# Nanobody replacements against a DUF1885 protein

The site on this DUF1885 domain-containing protein from Bacillales posed a problem of mixed chemistry. Its strands displayed a leucine and several tyrosines, whose rings offer nonpolar surface while their hydroxyls can hydrogen-bond, and charged side chains lay around them. A binder had to accommodate all three kinds of group.

Target sequence: MNRSIFVKLVKGSKQSEISLQQVKDLLHKYIEIFNKDGEQFDWDGYHNAVFPYNLEIKKEDDTEYLYLNAKDPLYNYILIGVGTEGDSSFIQIVIPDEDHCTIGDRQKAVEFARYLGKQLKAEVKLFNDRVMYFNPRK

Starting nanobody: QVQLVESGGGLVQAGGSLRLSCVVSGSLFSASELGWYRQAPGKQRELVAAIFLEKNIKYVDSVKGRFTISKDNAKKTVYLQMNSLKPEDTADYFCNLKRLLGPGRDVWGQGTQVTVSS

The predicted pose of the binder on its target:
């Protein structure tokens, strides 16, 4: 199974390019939205399950990425980067290798990808190479 | 534009030790999975050890407890400390960089020969 999901900005997406800061802002919005949905339950477990990572910006040379480091032993990490292929921008979400990936990391990666895809009207290429379409087509 | 240069191979007697080094030139060293593979004559290339973010480490069973992979982000260098060497460890050892972010393929070094005599 592939370790990456790609959220690809295509014709019809909300924007043609995406910065790492914009991805970080969208993830903060995700956290805000889903934490508000859980306020009526107010369980520590629920809030951790919404976003079980500490988010760090890592920078090396001219490249930066988001490192989502688990704060819950049911998770390990997720990496998120941005890039371009030709004239198209994408977000890449990477999970740990088979020996270190948790089922939680895999599930959260799909949840983040689905959210980002909806917010950006993007195409989401999943781990099994199936594509979810959130853009206006044809 | 990413290049990998291995060093530290050689001839050693069984029970001895060697330390392999792999210097990486280019960008994105820290967000890459770095590994050592080996290929003995007549055999397929096999994973020996891999490391990501200094915490996600894996080894092939035959080297567990004897080999230790580590890296130095500042020097962009990955190491393989090989202890208690056995004749069956004789192989060409290759450094590998697997870029996890961005488009790209695996990058390989040219290899360094390790020969363990009985």

Every structure and binding outcome here was computed rather than measured. Numbering is sequential along each chain, not by an antibody scheme, and residues belong to the nanobody unless marked as the target's. Each mutant was compared with the baseline, the best design up to that point.

## Ser30→Tyr and Ala31→Ser

Checked in silico, Ser30→Tyr with Ala31→Ser looked like a wash and was not kept. In CDR1, Tyr30 traded a side-chain hydrogen bond to target Glu60 for packing, while Ser31 added hydrogen bonds to that glutamate and stayed against target Tyr65. The changes may have offset each other.

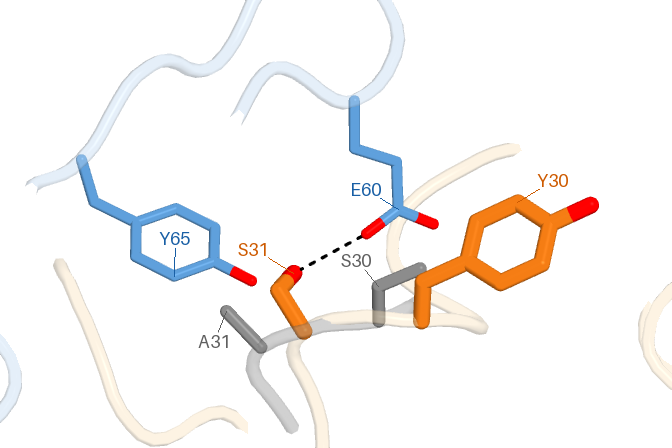
Ser30→Tyr and Ala31→Ser near target Glu60 and Tyr65, with old side chains gray, new ones orange and target residues blue. Dashes in these pictures mark polar contacts in a single prediction; a bond that most other predictions lack is treated as absent in the text.

## Ser30→Pro and Gly102→Ser

Introducing Ser30→Pro and Gly102→Ser gave steady predicted binding, and the baseline stood. Proline, lacking both a hydroxyl and a backbone NH, lost the hydrogen bonds to target Glu60, as did neighboring Phe29. In CDR3, Ser102 preserved the backbone bond to target Gln92. The contacts did not explain why the losses cost so little.

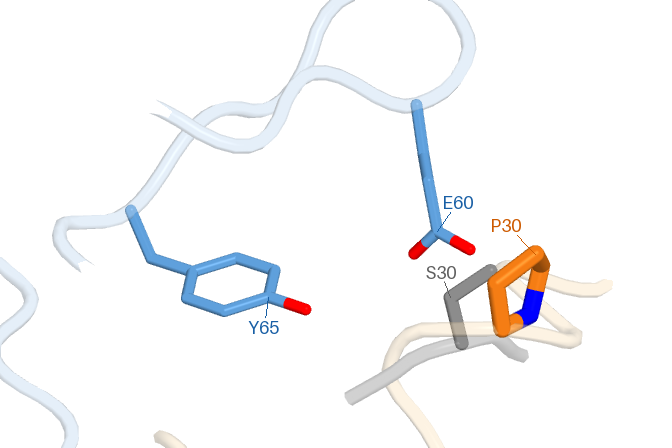
Ser30→Pro near target Glu60 and Tyr65.

## Phe52→Leu

When Phe52→Leu entered the baseline, predicted binding held steady, so phenylalanine stayed. This CDR2 ring had touched target Tyr77 and Leu79, whereas leucine reached only the tyrosine. New packing by Leu53 on target Tyr77 and Leu28 on target Tyr65 may have compensated.

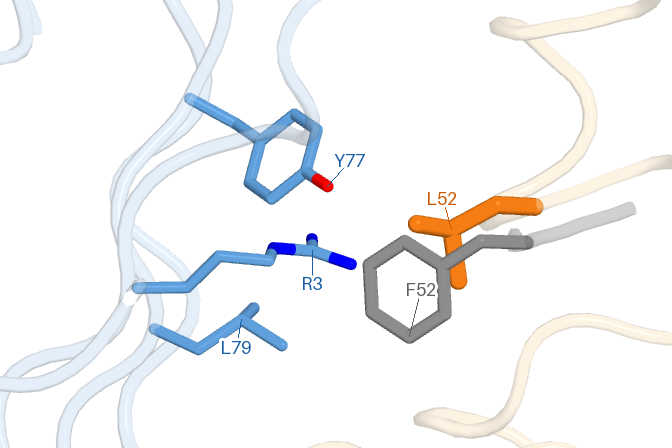
Phe52→Leu near target Arg3, Tyr77 and Leu79.

## Ala31→Arg

In the model, Ala31→Arg looked like a downgrade and was dropped. Arginine lay against target Tyr65 as alanine had, but found no salt bridge, and Leu28 lost contact with target Thr63. The longer side chain probably disturbed the seating of CDR1.

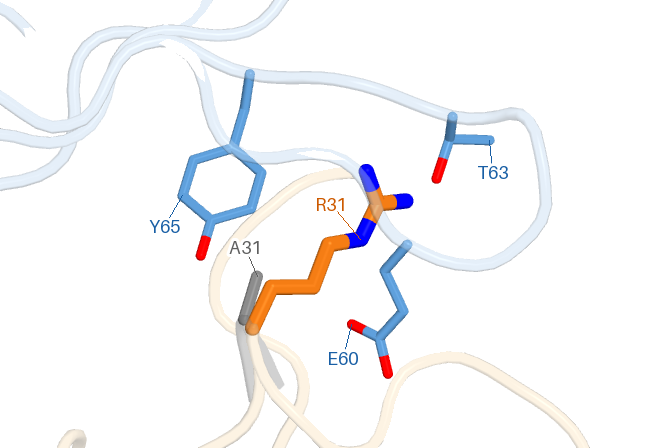
Ala31→Arg near target Glu60, Thr63 and Tyr65.

## Phe52→Gln and Arg99→Pro

Introducing Phe52→Gln and Arg99→Pro gave tighter predicted binding, and both joined the baseline. Gln52 exchanged ring packing for hydrogen bonds to target Tyr77 and Asp97, while Leu53 took up contact with target Tyr77 and Leu79. Position 99 had no stable target contact before or after, though proline might have stiffened CDR3. Neither replacement could be credited alone.

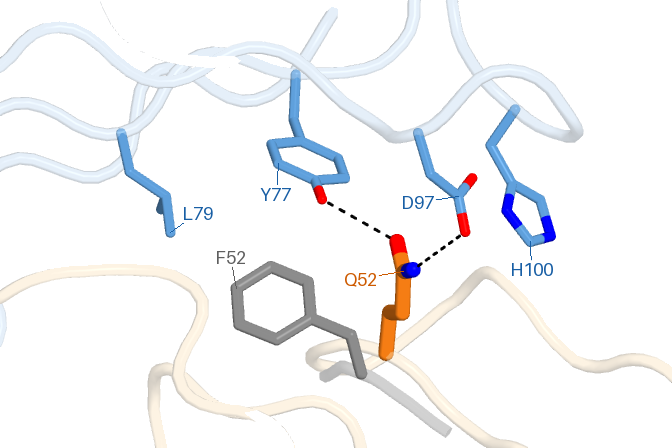
Phe52→Gln near target Tyr77, Leu79, Asp97 and His100.

## Leu28→Ile and Gln52→Phe

When Leu28→Ile and Gln52→Phe were introduced, predicted binding declined, and neither was kept. Leu28 had touched target Glu60, Thr63 and Tyr65, but isoleucine retained only the threonine. Phe52 gave up glutamine's hydrogen bonds and reclaimed target Tyr77 and Leu79 from Leu53. Either change could have been responsible.

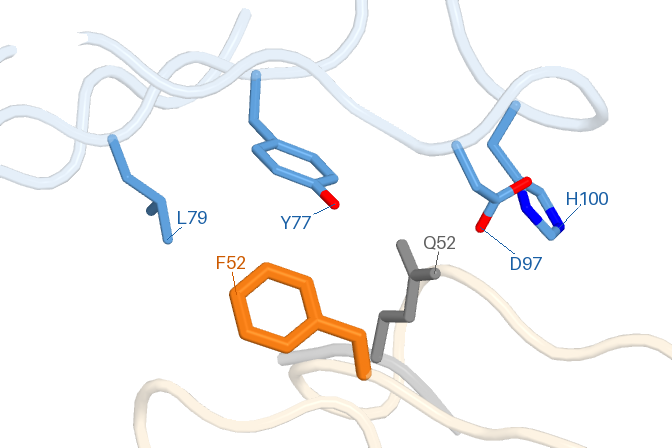
Gln52→Phe near target Tyr77, Leu79, Asp97 and His100.

## Ser27→Asn and Lys58→Ile

Checked computationally, Ser27→Asn with Lys58→Ile looked like a large downgrade and was discarded. Ser27 had only grazed the target, and asparagine gained a hydrogen bond to target Asp62. However, Ile58 rested on target His100 in place of lysine's salt bridge to target Asp99, and framework Lys76 lost its bridge to target Glu60. Losing two charge pairs plausibly outweighed the gains.

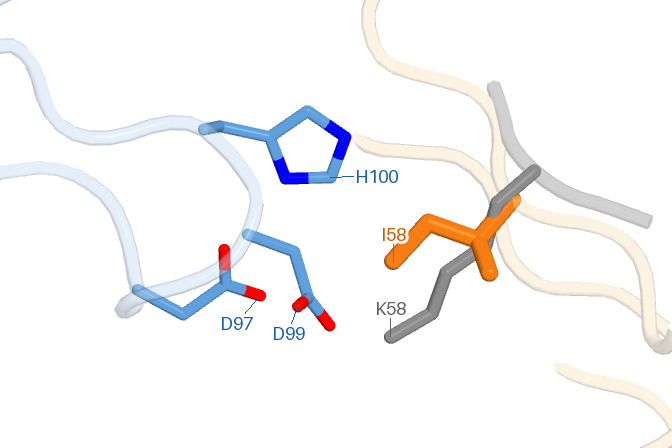
Lys58→Ile near target Asp97, Asp99 and His100.

## Ala31→Ile and Gly102→Arg

Introducing Ala31→Ile and Gly102→Arg gave looser predicted binding, leaving the baseline unchanged. Ile31 still met target Tyr65, and Arg102 kept the backbone bond to target Gln92. Yet Leu28 and Ser30 both lost their hold on target Tyr65, suggesting again that bulk at position 31 unsettled CDR1, although Arg102 may have contributed.

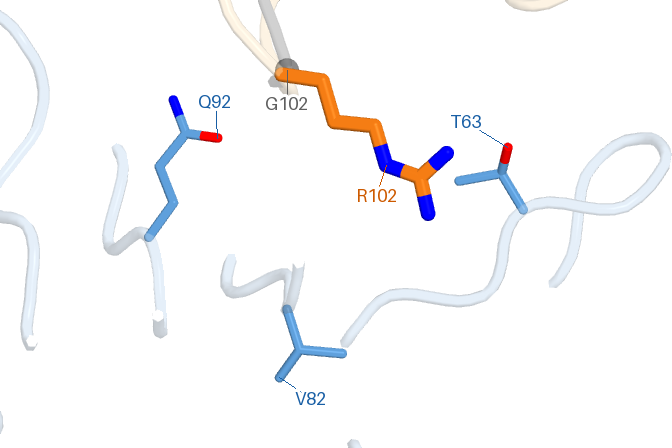
Gly102→Arg near target Thr63, Val82 and Gln92.

## Glu54→Trp and Leu100→Trp

When Glu54→Trp and Leu100→Trp were introduced, predicted binding declined sharply, and both were dropped. Glu54 had made no lasting contact, while Leu100 had rested on target Leu79. The mutant could not be placed reliably on the target, so no contacts could explain the result.

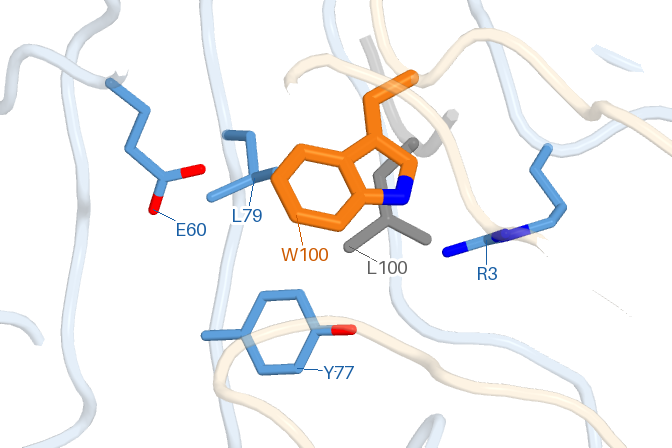
Leu100→Trp with target Arg3, Glu60, Tyr77 and Leu79.

## Leu53→Phe and Glu54→Leu

In silico, Leu53→Phe with Glu54→Leu looked like a large downgrade and was set aside. Like leucine, Phe53 touched target Tyr67, Tyr77 and Leu79, and Leu54 added contact with target Tyr77. But the nanobody shifted, and CDR1 lost contacts with target Glu60 and Tyr65. Extra nonpolar surface in one loop apparently came at another loop's expense.

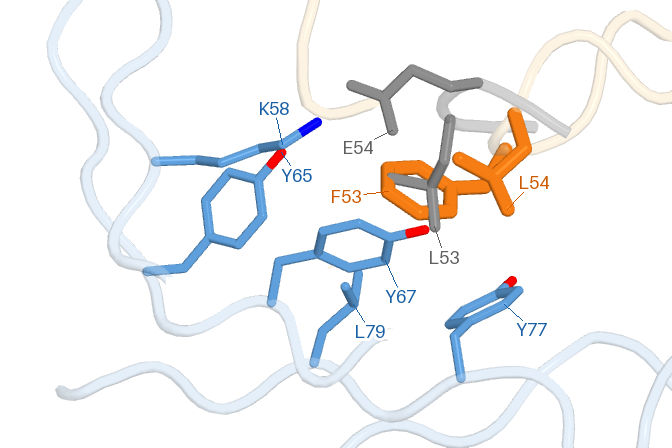
Leu53→Phe and Glu54→Leu near target Tyr65, Tyr67, Tyr77 and Leu79.

## Leu53→Ile and Leu101→Tyr

Introducing Leu53→Ile and Leu101→Tyr loosened predicted binding, so the baseline stood. Ile53 kept leucine's packing partners. Tyr101 likewise stayed against target Tyr65, Gly81 and Gln92, and added a hydrogen bond to the backbone of target Val82. These contacts did not account for the decline.

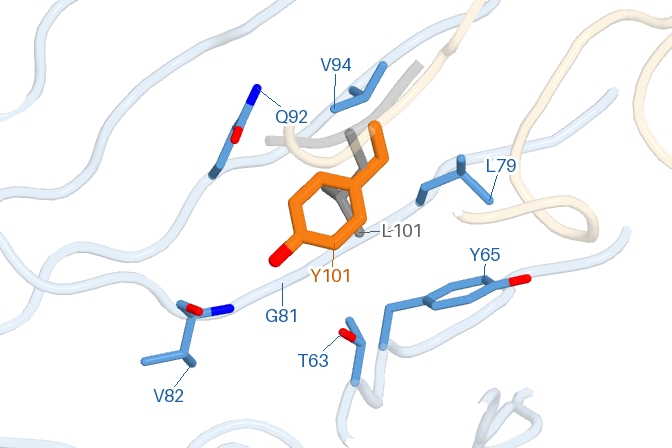
Leu101→Tyr near target Tyr65, Gly81, Val82 and Gln92.

## Leu53→Asn

When Leu53→Asn was introduced alone, predicted binding improved greatly, making this the new baseline. Leucine's packing against target Tyr67, Tyr77 and Leu79 gave way to a hydrogen bond with target Tyr67. Glu33 gained a salt bridge to target Arg3, Asn56 met target Tyr77, and the Ile57 backbone bonded to target His100, although Gln52 and Lys55 lost hydrogen bonds. A compact amide probably suited the tyrosine's polar edge and let CDR2 settle more favorably.

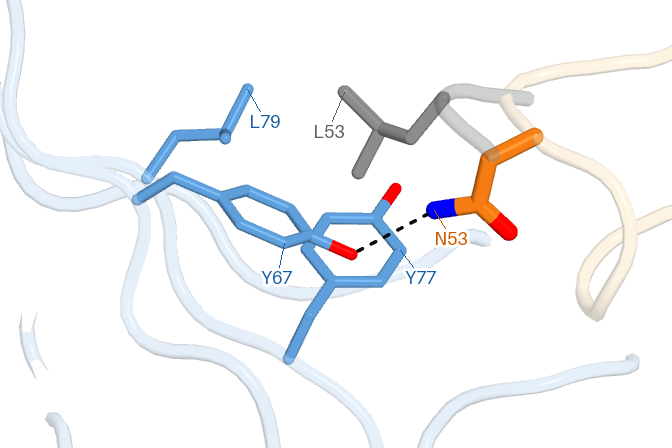
Leu53→Asn near target Tyr67, Tyr77 and Leu79.

## Asn53→Leu and Ile57→Val

In the model, Asn53→Leu with Ile57→Val looked like a large downgrade and was not kept. Leucine recovered its packing but forfeited the hydrogen bond to target Tyr67, and the salt bridge from Glu33 to target Arg3 disappeared. Val57 merely brushed target His100, without the backbone bond. This agreed with a preference for Asn53, though valine may have shared the cost.

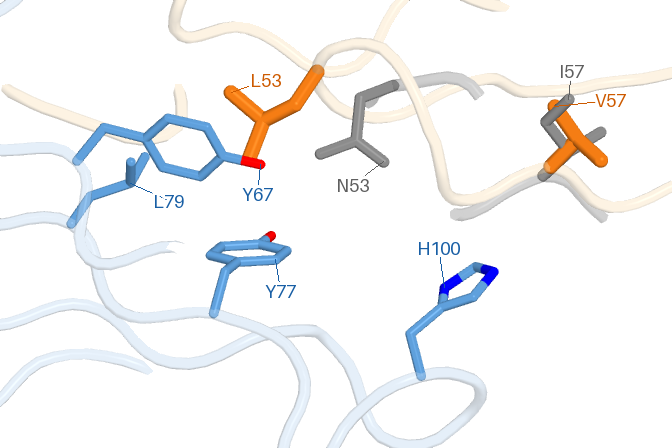
Asn53→Leu and Ile57→Val near target Tyr67, Tyr77, Leu79 and His100.

## Gln52→Phe and Lys98→Arg

Introducing Gln52→Phe and Lys98→Arg gave tighter predicted binding, and both were carried forward. Beside Asn53, Gln52 had only leaned on target Tyr77, whereas phenylalanine spanned target Tyr67, Tyr77 and Leu79. Unlike its earlier return, the ring now sacrificed no hydrogen bonds and had no Leu53 to compete with, which may explain the different outcome. Neither residue at position 98 made stable target contact, but an indirect contribution remained possible.

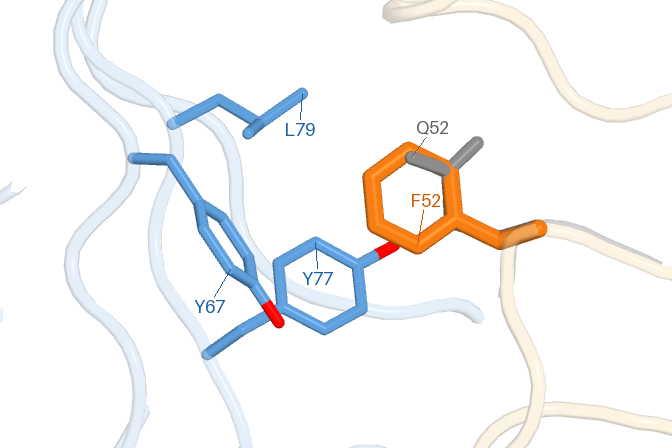
Gln52→Phe near target Tyr67, Tyr77 and Leu79.

## Asn56→Trp

When Asn56→Trp was introduced, predicted binding declined, so asparagine stayed. Tryptophan kept the packing on target Tyr77 and His100 and added hydrogen bonds to target Asp97 and His100, but lost the one to target Asn76. That bond may have mattered more, or the large ring may have been costly to bury beside a charged loop.

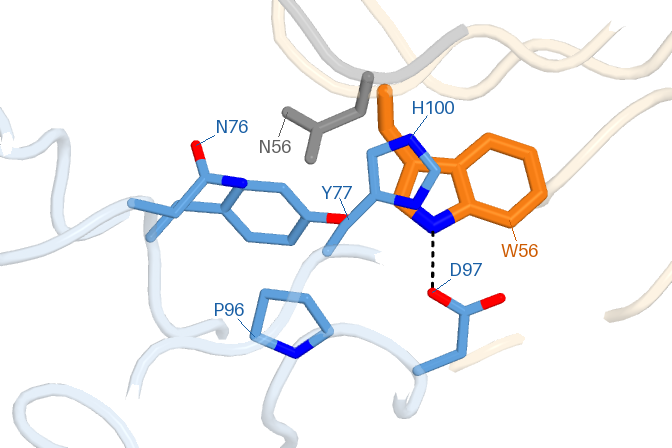
Asn56→Trp near target Asn76, Tyr77, Asp97 and His100.

## Arg98→Tyr and Asp106→Glu

Checked in silico, Arg98→Tyr with Asp106→Glu looked like a wash and was not adopted. Neither original residue had a lasting target contact. Tyr98 only grazed target Arg3 and Glu106 found no steady partner, consistent with both lying outside the main interface.

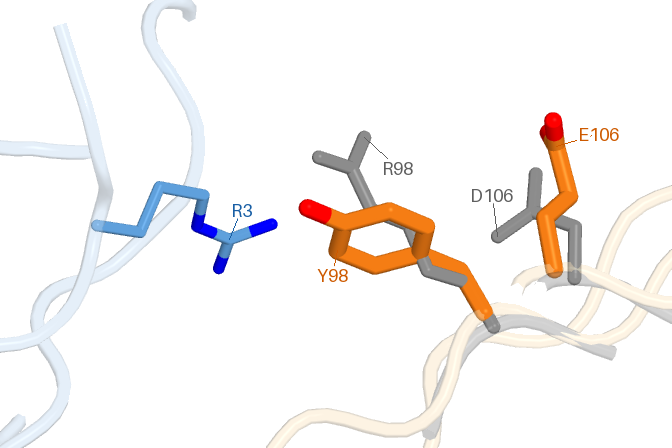
Arg98→Tyr and Asp106→Glu with target Arg3.

## What the target wanted from a binder

The best design combined Leu53→Asn, Lys98→Arg and Arg99→Pro, with Phe52 restored. It was predicted to bind far better than the starting nanobody, and its interface was modeled with confidence.

Final sequence: QVQLVESGGGLVQAGGSLRLSCVVSGSLFSASELGWYRQAPGKQRELVAAIFNEKNIKYVDSVKGRFTISKDNAKKTVYLQMNSLKPEDTADYFCNLRPLLGPGRDVWGQGTQVTVSS

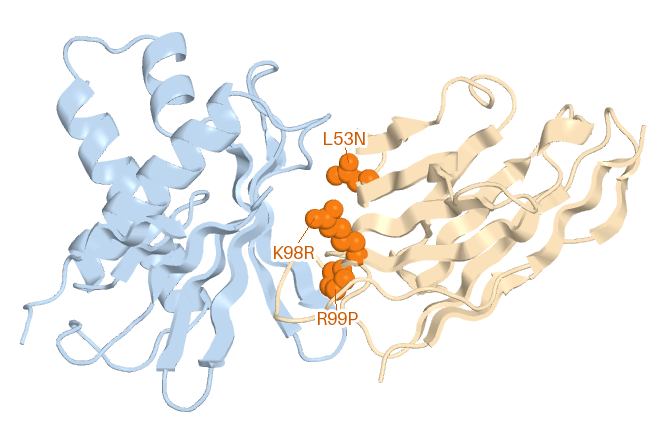
The final complex, with the target pale blue, the nanobody pale orange and side chains that differ from the start as orange spheres.

The predictions favored a division of labor in CDR2: a small polar Asn53 hydrogen-bonding to target Tyr67, the clearest single gain, beside an aromatic Phe52 covering target Tyr67, Tyr77 and Leu79. Asn56 bonded to target Asn76, and the Ile57 backbone to target His100. In CDR1, the favored arrangement had Leu28 and a small residue at 31 against target Tyr65, with backbone bonds to target Glu60. In CDR3, nonpolar Leu100 and Leu101 covered target Leu79 while the backbone engaged target Gln92. Complementary charges completed the interface, pairing Glu33 with target Arg3, Lys58 with target Asp99, and Lys76 with target Glu60 and Asp61.

The predictions disfavored bulk at positions 31 and 56 and nonpolar side chains at 53. Removing the charge at 58 or placing tryptophans at 54 and 100 also looked costly, though only in paired replacements. On this tyrosine-rich surface, the models rewarded a well-placed polar group more than added hydrophobic bulk.